# Changes to a minibinder against a Streptococcus transcriptional regulator

The target is a transcriptional regulator from Streptococcus, or possibly one domain of it.

Target sequence: CEAICSLENELLKVSSNTLIYLKALNTLSNFYSLVGREQEYEANYSHLIELYQTKNLDHQEFLFGYIRVRYNYAHYLVSKEKYNEAIQEALETIELCKQRQTSYQLAPLLILVGNAGAKFLDREQVKNYYIEARELCKIYNNPLMLMKIENYLKELDTV

Starting binder sequence: MKIKMKPIIIPLSKGRKLIIILDYDPDIPDDDNEYGMTDENGNELNPPDLSDEDKEIIKKALE

Co-folded model of the target and the binder:
């Protein structure tokens, strides 16, 4: 609580028009998520999205921050078993990544869609999401994530 | 208005650390202002990047 209260107080001193404000607000959202203060997390998420929508996403700092915040939210929705909402959030964020020609968080987003949709999306769709994530992990040399994806693909074939 | 918050350091599993820094000076470029929830190497950490064990450690530290 002390850390959260301290950050809340410091945010009052920062212009909401700055990158540091957005980063600090995201950290506060992470705290709310981690301690289970869901109403505050969702309010902060809405505020973050509103602010990011006013920013020029041609600047990498704003683009990557926006993608991160949306990925965090999709992950949060999965933790609440709101799978359809999580998939929609993740797919919109994946589309943004492709439109902006960035791979930032793209593999984690694809994995999230596959995992969240494993029970009710078409098996071939789920497989395709994992395959795309796998190819990204090969390109960017991410062996730990690659191993996890290979396990997901194996499990999909046996179920 | 300048802001300098005392760094918060939370020990995590396997000898890792979570570090929270807020240093804000409106007179320098945004890129030079330091803020983040990072590991000991400066890599950004968010809840999806954390193990369940580390999330519980952080939760207890924040409570």
């Amino acid at each position: 609580c002390e850390a959260i209260c301290s950050l809340e107080n410091e945010l009052l001193k920062v212009s909401s028009n700055t990158l540091i404000y957005l980063k600090a607000l995201n950290t506060l959202s992470n705290f709310y998520s981690l301690v289970g203060r869901e109403q505050e997390y969702e309010a902060n998420y809405s505020h973050l999205i509103e602010l990011y929508q006013t920013k020029n996403l041609d600047h990498q700092e704003f683009l990557f921050g926006y993608i991160r915040v949306r990925y965090n939210y999709a992950h949060y929705l999965v933790s609440k078993e709101k799978y359809n909402e999580a998939i929609q959030e993740a797919l919109e964020t994946i589309e943004l990544c492709k439109q902006r020609q960035t791979s930032y968080q793209l593999a984690p987003l694809l994995i999230l869609v596959g995992n969240a949709g494993a029970k009710f999306l078409d098996r071939e769709q789920v497989k395709n999401y994992y395959i795309e994530a796998r190819e990204l992990c090969k390109i960017y040399n991410n062996p730990l994530m690659l191993m996890k994806i290979e396990n997901y693909l194996k499990e999909l074939d046996t179920v | 208005m300048k802001i300098k918050m005392k760094p918060i350091i939370i020990p995590l599993s396997k000898g890792r650390k979570l570090i929270i820094i807020l240093d804000y000076d409106p007179d320098i470029p945004d890129d030079d202002n330091e803020y983040g929830m990072t590991d000991e190497n400066g890599n950004e950490l968010n809840p999806p990047d954390l193990s369940d064990e580390d999330k519980e450690i952080i939760k207890k530290a924040l409570e």

All structures and binding outcomes described here come from computation, not from measurement.

1. The first candidate changes the binder from M to E at position 1 and L to W at position 62, and predicted affinity falls relative to the starting design. Binder M1 rests against target K13, which E1 only grazes. Binder W62 keeps the leucine's backbone hydrogen bond to target C1 and its packing on F31 and V35, and also reaches A3. The extra bulk brings no net benefit in this pairing, and the starting design remains the running best.

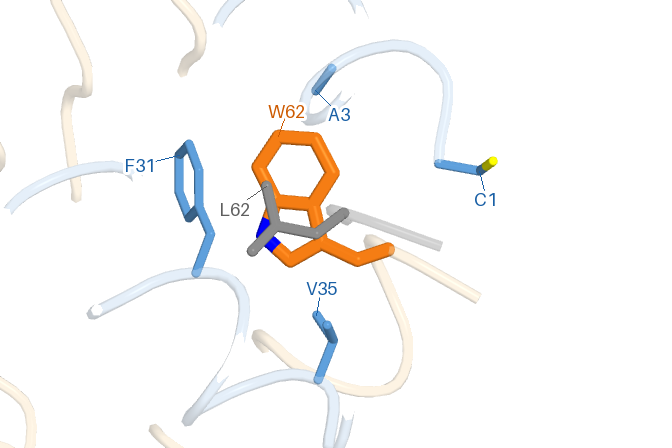
L to W at position 62 beside target C1, A3, F31 and V35, with the old side chain gray, the new one orange and target residues blue. Here and below, any dashes link polar atoms that lie close in one sampled model; the text goes by what most predictions agree on, which may be fewer bonds.

2. With I to A at position 8, L to S at position 45 and K to E at position 55, the modelled interface deteriorates sharply. The binder can no longer be placed reliably, so its new contacts are unknown. In the running best, binder I8 lies against target A3 and binder K55 against target L34. Shortening these side chains may remove useful nonpolar surface.

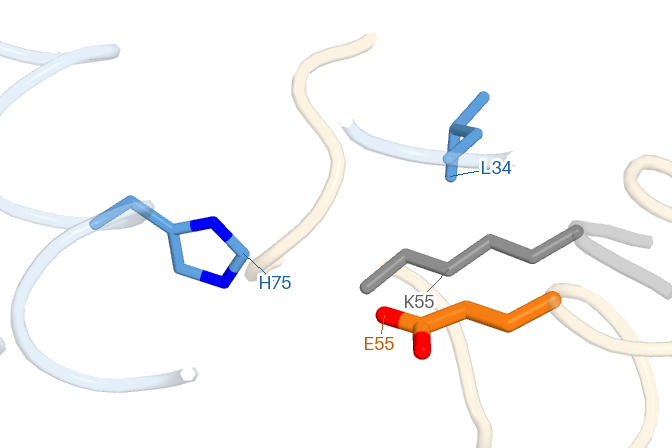
K to E at position 55, with target L34 and H75.

3. Changing Y to F at position 24 and Y to R at position 35 makes predicted affinity rise. Binder Y24 contacts target V14 and I20, whereas F24 has no lasting partner. Binder Y35 spans target L7, I20, K23, A24 and T27 and hydrogen-bonds to T27, while R35 keeps only I20. These losses do not explain the gain, although binder M5 and L22 may compensate by settling onto target L7. Both changes enter the running best.

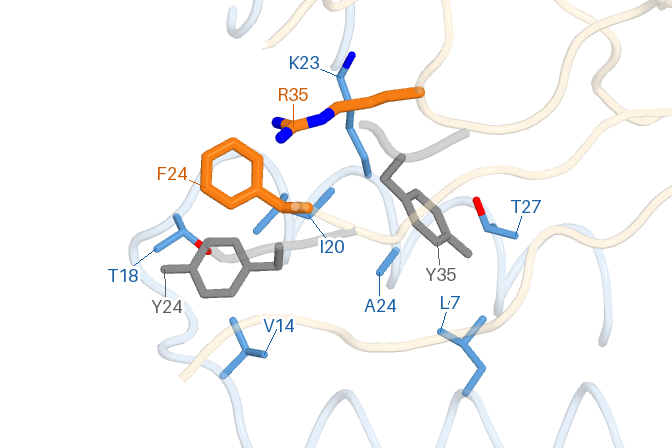
Y to R at position 35 and Y to F at position 24, with target V14, I20, K23 and T27.

4. This candidate carries M to N at position 37 and E to D at position 44, and predicted affinity falls steeply. Beforehand, binder M37 lies on target T27 and N30, and binder E44 forms a salt bridge with target R68 and a hydrogen bond with Y104. The candidate has no dependable binding position, so the cause of the fall cannot be traced.

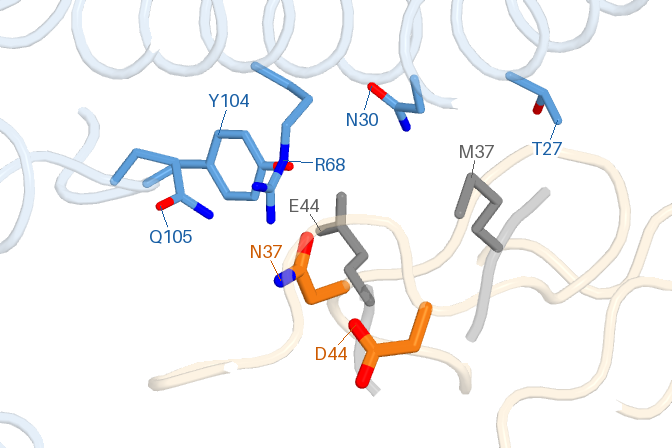
E to D at position 44 and M to N at position 37, overlaid on the earlier pose, with target T27, N30, R68 and Y104.

5. The changes are P to M at position 47, P to A at position 48 and E to Q at position 63; the modelled interface deteriorates badly. The binder shifts, and its residue 47 trades target L34 for F31. Binder A48 still meets target Y71, N72 and H75, and Q63 stays peripheral. Since similar contacts survive, removing adjacent prolines may cost the loop a stiffness that holds it in shape.

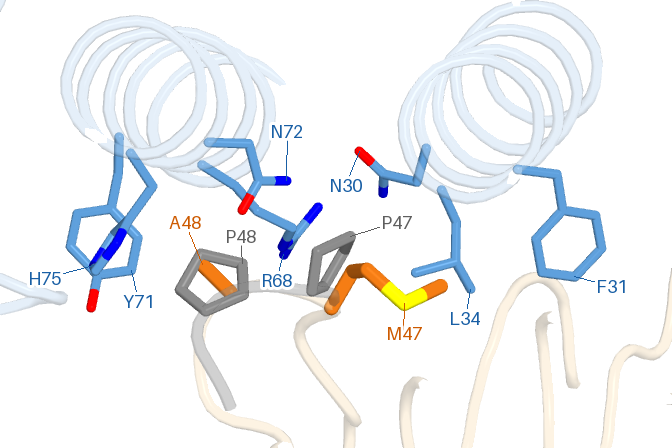
P to A at position 48 and P to M at position 47, with target N30, F31, L34, Y71, N72 and H75.

6. I to Y at position 3, N to Q at position 46 and E to F at position 63 bring a large fall in predicted affinity. Binder residue 3 gives up hydrophobic contact with target V14 and I20 for a hydrogen bond to S6, possibly a poor exchange. Binder Q46 retains the hydrogen bonds to target N26, N30 and N72 but no longer packs against N30. A new contact between binder F63 and target V35 does not make up the difference.

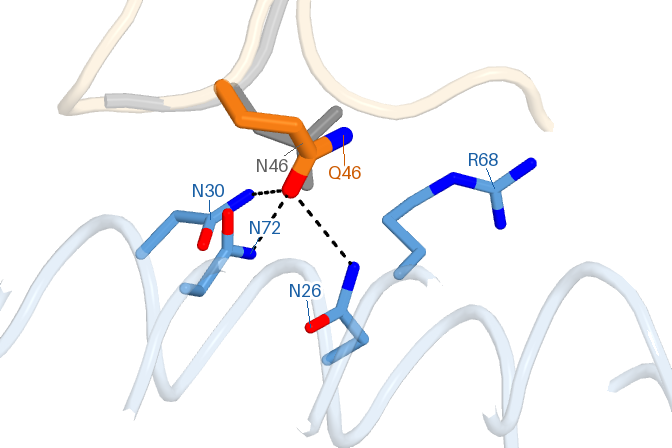
N to Q at position 46, with target N26, N30, R68 and N72.

7. After F to Y at position 24, E to Y at position 34 and R to F at position 35, the modelled interface improves. The binder repositions, and where its R35 reaches only target I20, F35 covers I20, K23, A24 and T27 and makes a backbone hydrogen bond to K23. An uncharged ring plausibly suits this largely nonpolar patch, which includes the lysine's carbon chain. Binder Y24 regains target V14, while binder Y34 only brushes target I20. All three changes are carried forward.

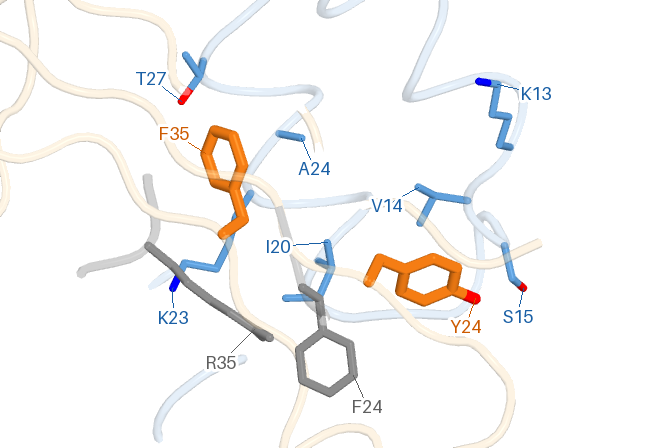
R to F at position 35 and F to Y at position 24, with target V14, I20, K23, A24 and T27.

8. F to P at position 35 is paired with K to L at position 59, and predicted affinity falls sharply. Binder L59 sits on target V35 just as the lysine does, but the pose moves and binder P35 holds only target I20. Proline is the likelier cause: it lacks both the broad aromatic face and the backbone NH, and it fits poorly in a strand.

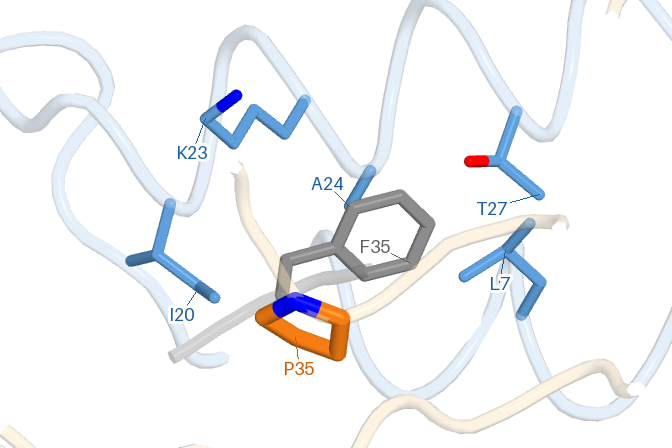
F to P at position 35, with target L7, I20, K23, A24 and T27.

9. With I to L at position 3, E to D at position 44 and K to G at position 59, the modelled interface deteriorates. In a shifted pose, binder L3 keeps target E10 but loses K13, and binder D44 keeps the salt bridge to target R68 without the accompanying packing. Binder G59 has no side chain to lay on target V35 and may also loosen its own helix.

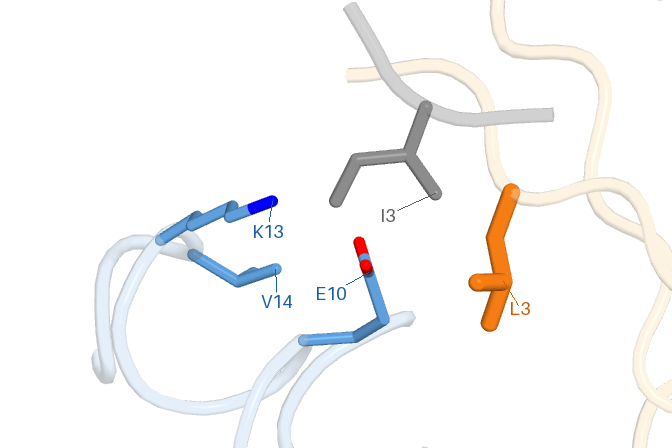
I to L at position 3, with target E10, K13 and V14.

10. This candidate makes M to N at position 1 and F to L at position 35. Predicted affinity falls a long way. Binder residue 1 skims target K13 in either form, which points to position 35. There, leucine still contacts target I20, K23 and A24 but loses T27 and the backbone hydrogen bond to K23, suggesting that hydrophobicity without sufficient reach is not enough.

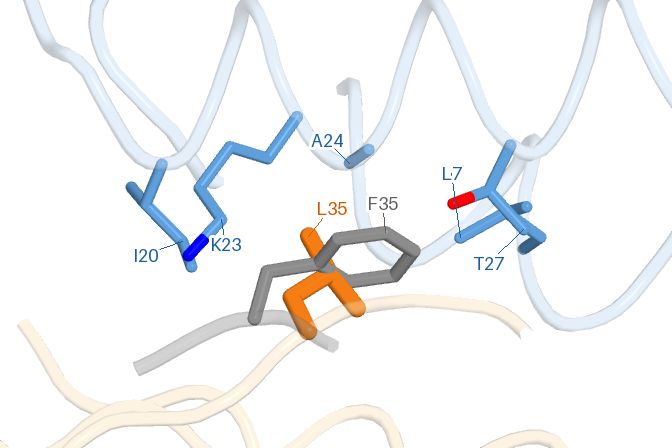
F to L at position 35, with target L7, I20, K23, A24 and T27.

11. When E to L at position 44, K to S at position 55 and L to T at position 62 are combined, predicted affinity falls. Binder L44 has no charge to pair with target R68, and the salt bridge disappears. The shorter binder S55 scarcely reaches target L34, and binder T62 keeps target C1, I4 and F31 but loses V35. Any of these losses could contribute.

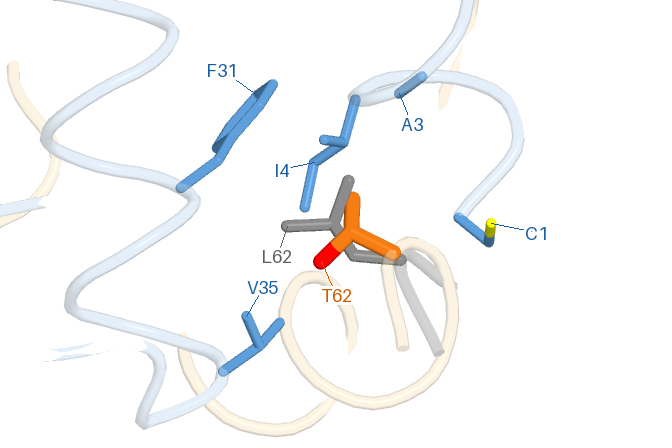
L to T at position 62, with target C1, I4, F31 and V35.

12. Y to L at position 24, L to R at position 62 and E to Y at position 63 make the modelled interface deteriorate severely. The pose changes, with binder L24 adding contacts to target E10 and I20, and binder Y63 landing on target F31. Binder R62, however, abandons the leucine's site at target C1, I4, F31 and V35, probably because a charged group is costly to bury on that hydrophobic surface.

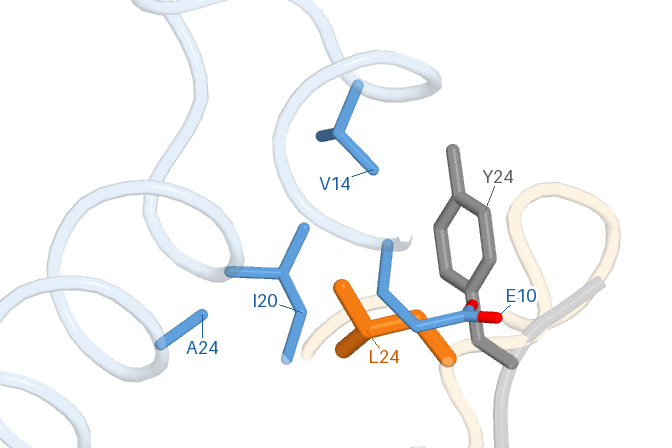
Y to L at position 24, with the old binder overlaid on the new pose, beside target E10, V14, I20 and A24.

13. The candidate combines M to H at position 1, E to D at position 44 and P to I at position 47, and predicted affinity rises. Binder H1 has no stable partner, D44 preserves the salt bridge to target R68, and I47 meets target N30 as the proline does. These contacts hardly explain the rise. It may be indirect, since binder Y24 gains a hydrogen bond to the backbone of target S15 and binder K59 gains target L34. This becomes the running best.

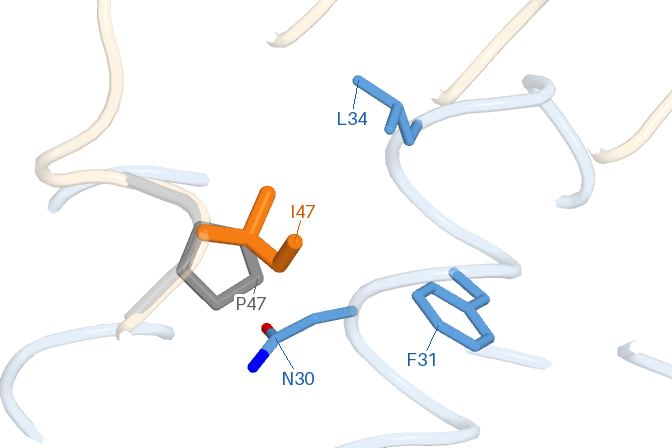
P to I at position 47, with target N30, F31 and L34.

14. With L to Y at position 22, P to H at position 48 and D to L at position 49, predicted affinity falls. Binder Y22 makes fuller contact than leucine, lying on target E10, I20 and A24, and binder H48 adds hydrogen bonds to target N30 and N72. Binder residue 49 exchanges its hydrogen bond and packing with target Y71 for a backbone hydrogen bond to K148. That exchange, or losing the rigid proline, may outweigh the additions.

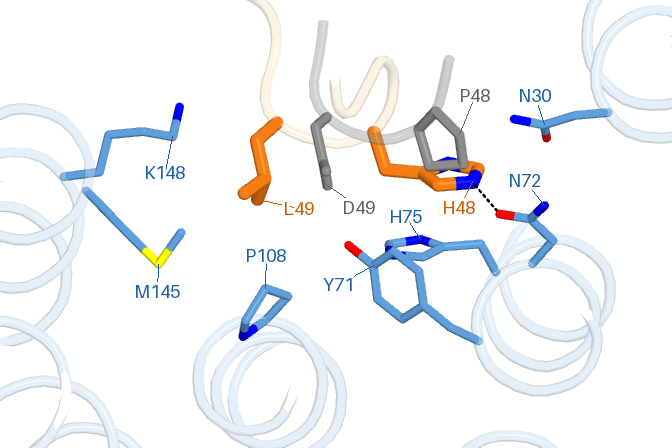
P to H at position 48 and D to L at position 49, with target N30, Y71, N72, H75 and K148.

15. The changes are D to N at position 44, L to A at position 45 and E to L at position 63, and the modelled interface deteriorates. Binder residue 45 remains marginal, and L63 settles on target V35. Binder N44 resembles aspartate in shape but is neutral and loses the salt bridge to target R68, so the missing charge is the most plausible explanation.

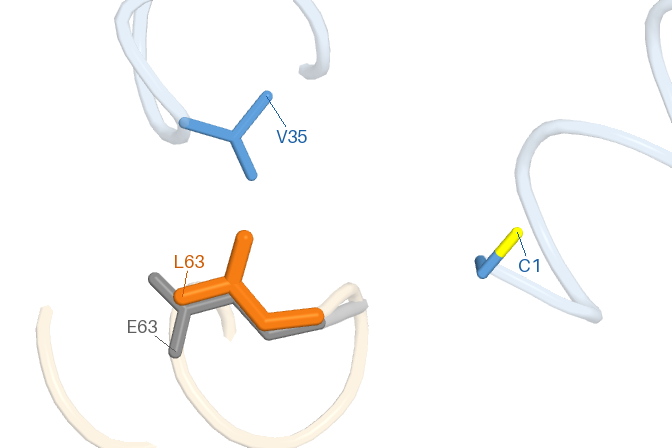
E to L at position 63, with target C1 and V35.

16. L to F at position 45, K to E at position 55 and L to D at position 62 produce a fall in predicted affinity. Binder F45 only grazes target R68, and binder E55 still lies on target L34. Binder D62 hydrogen-bonds to the backbone of target C1 and keeps V35, but loses I4 and F31. A short, charged side chain seems a poor cover for these nonpolar residues.

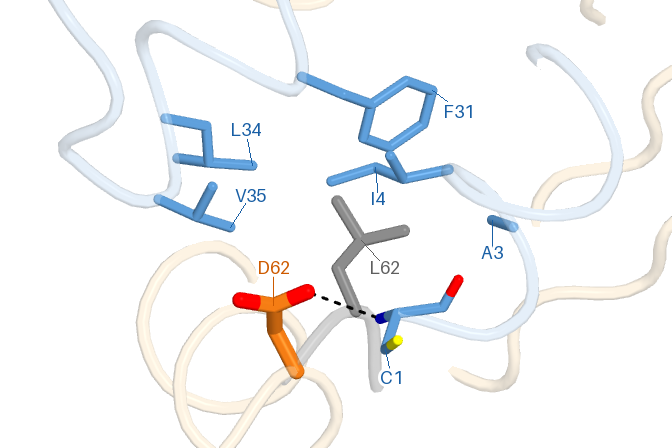
L to D at position 62, with target C1, I4, F31 and V35.

17. This candidate has I to E at position 21, D to E at position 31 and M to N at position 37; the modelled interface improves. Binder residue 21 makes no steady contact either way. Binder D31 sits near the like charge of target E61 and E31 does not, which may ease repulsion. Binder N37 replaces the methionine's packing on target T27 and F31 with a hydrogen bond to T27. All three changes are kept. The running best now holds both changes from candidate 4, so their effect appears to depend on context.

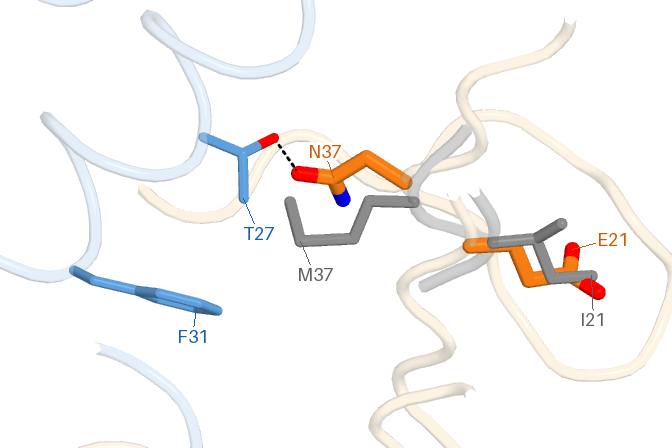
M to N at position 37 and I to E at position 21, with target T27 and F31.

18. After I to E at position 3, F to P at position 35 and E to R at position 63, predicted affinity falls steeply. Binder E3 loses the isoleucine's packing on target E10 and K13, perhaps repelled by E10. Binder P35 leaves the patch that phenylalanine covers, retaining only a glancing contact with target K23, while binder R63 stays at the edge. As in candidate 8, proline in this strand is a likely cause.

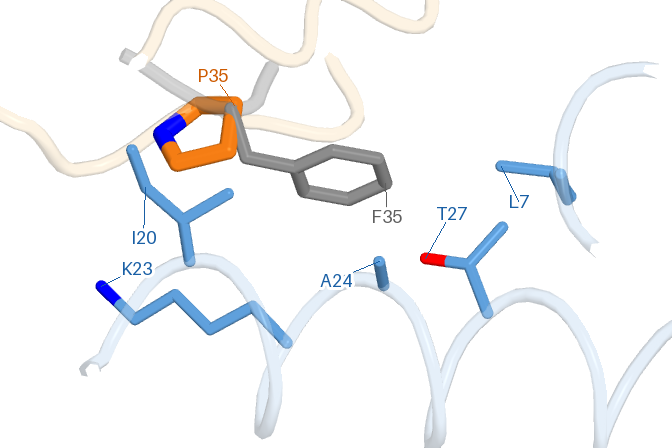
F to P at position 35, with target L7, I20, K23, A24 and T27.

The best design overall is candidate 17, with a confidently modelled interface and a predicted affinity far above that of the starting design.

Final binder sequence: HKIKMKPIIIPLSKGRKLIIELDYDPDIPDEDNYFGNTDENGNDLNIPDLSDEDKEIIKKALE

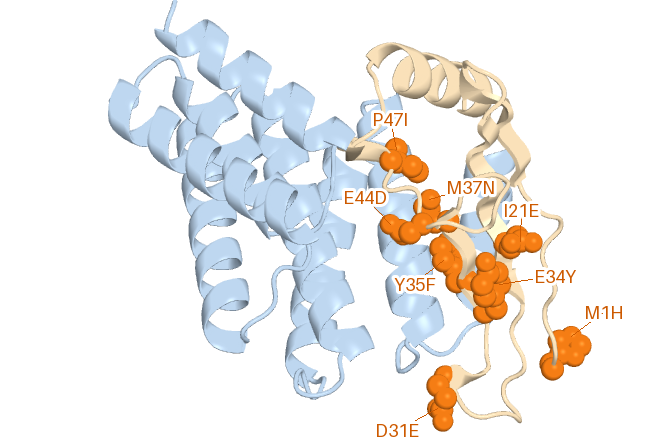
The final complex, with the target pale blue, the binder pale orange and side chains that differ from the start as orange spheres.

The predictions favor a binder that covers the nonpolar faces of the target's helices, although no change is tested alone and each preference is an inference. At binder position 35 they favor phenylalanine across target I20, K23, A24 and T27. Arginine there also appears in an improved candidate, so a ring is not the only option, but leucine and proline accompany large falls. At position 62 they favor leucine against target I4, F31 and V35, with a backbone hydrogen bond to C1, over bulkier, polar or charged replacements. Binder I3 supports these contacts by lying on target E10 and K13, as do binder K55, I58 and K59 on target L34.

On the polar side, the predictions favor an acidic residue at binder position 44 facing target R68, and asparagine at 46 hydrogen-bonding to target R68 and N72. They also favor proline at 48 against target N72 and H75, and aspartate at 49 beside target Y71. In the final context, isoleucine fits at binder position 47 and asparagine at 37 can bond to target T27. They weigh against placing an acid close to target E61, neutralizing position 44, trimming the side chains at 55 or 59, putting a charge at 62 or introducing proline at 35.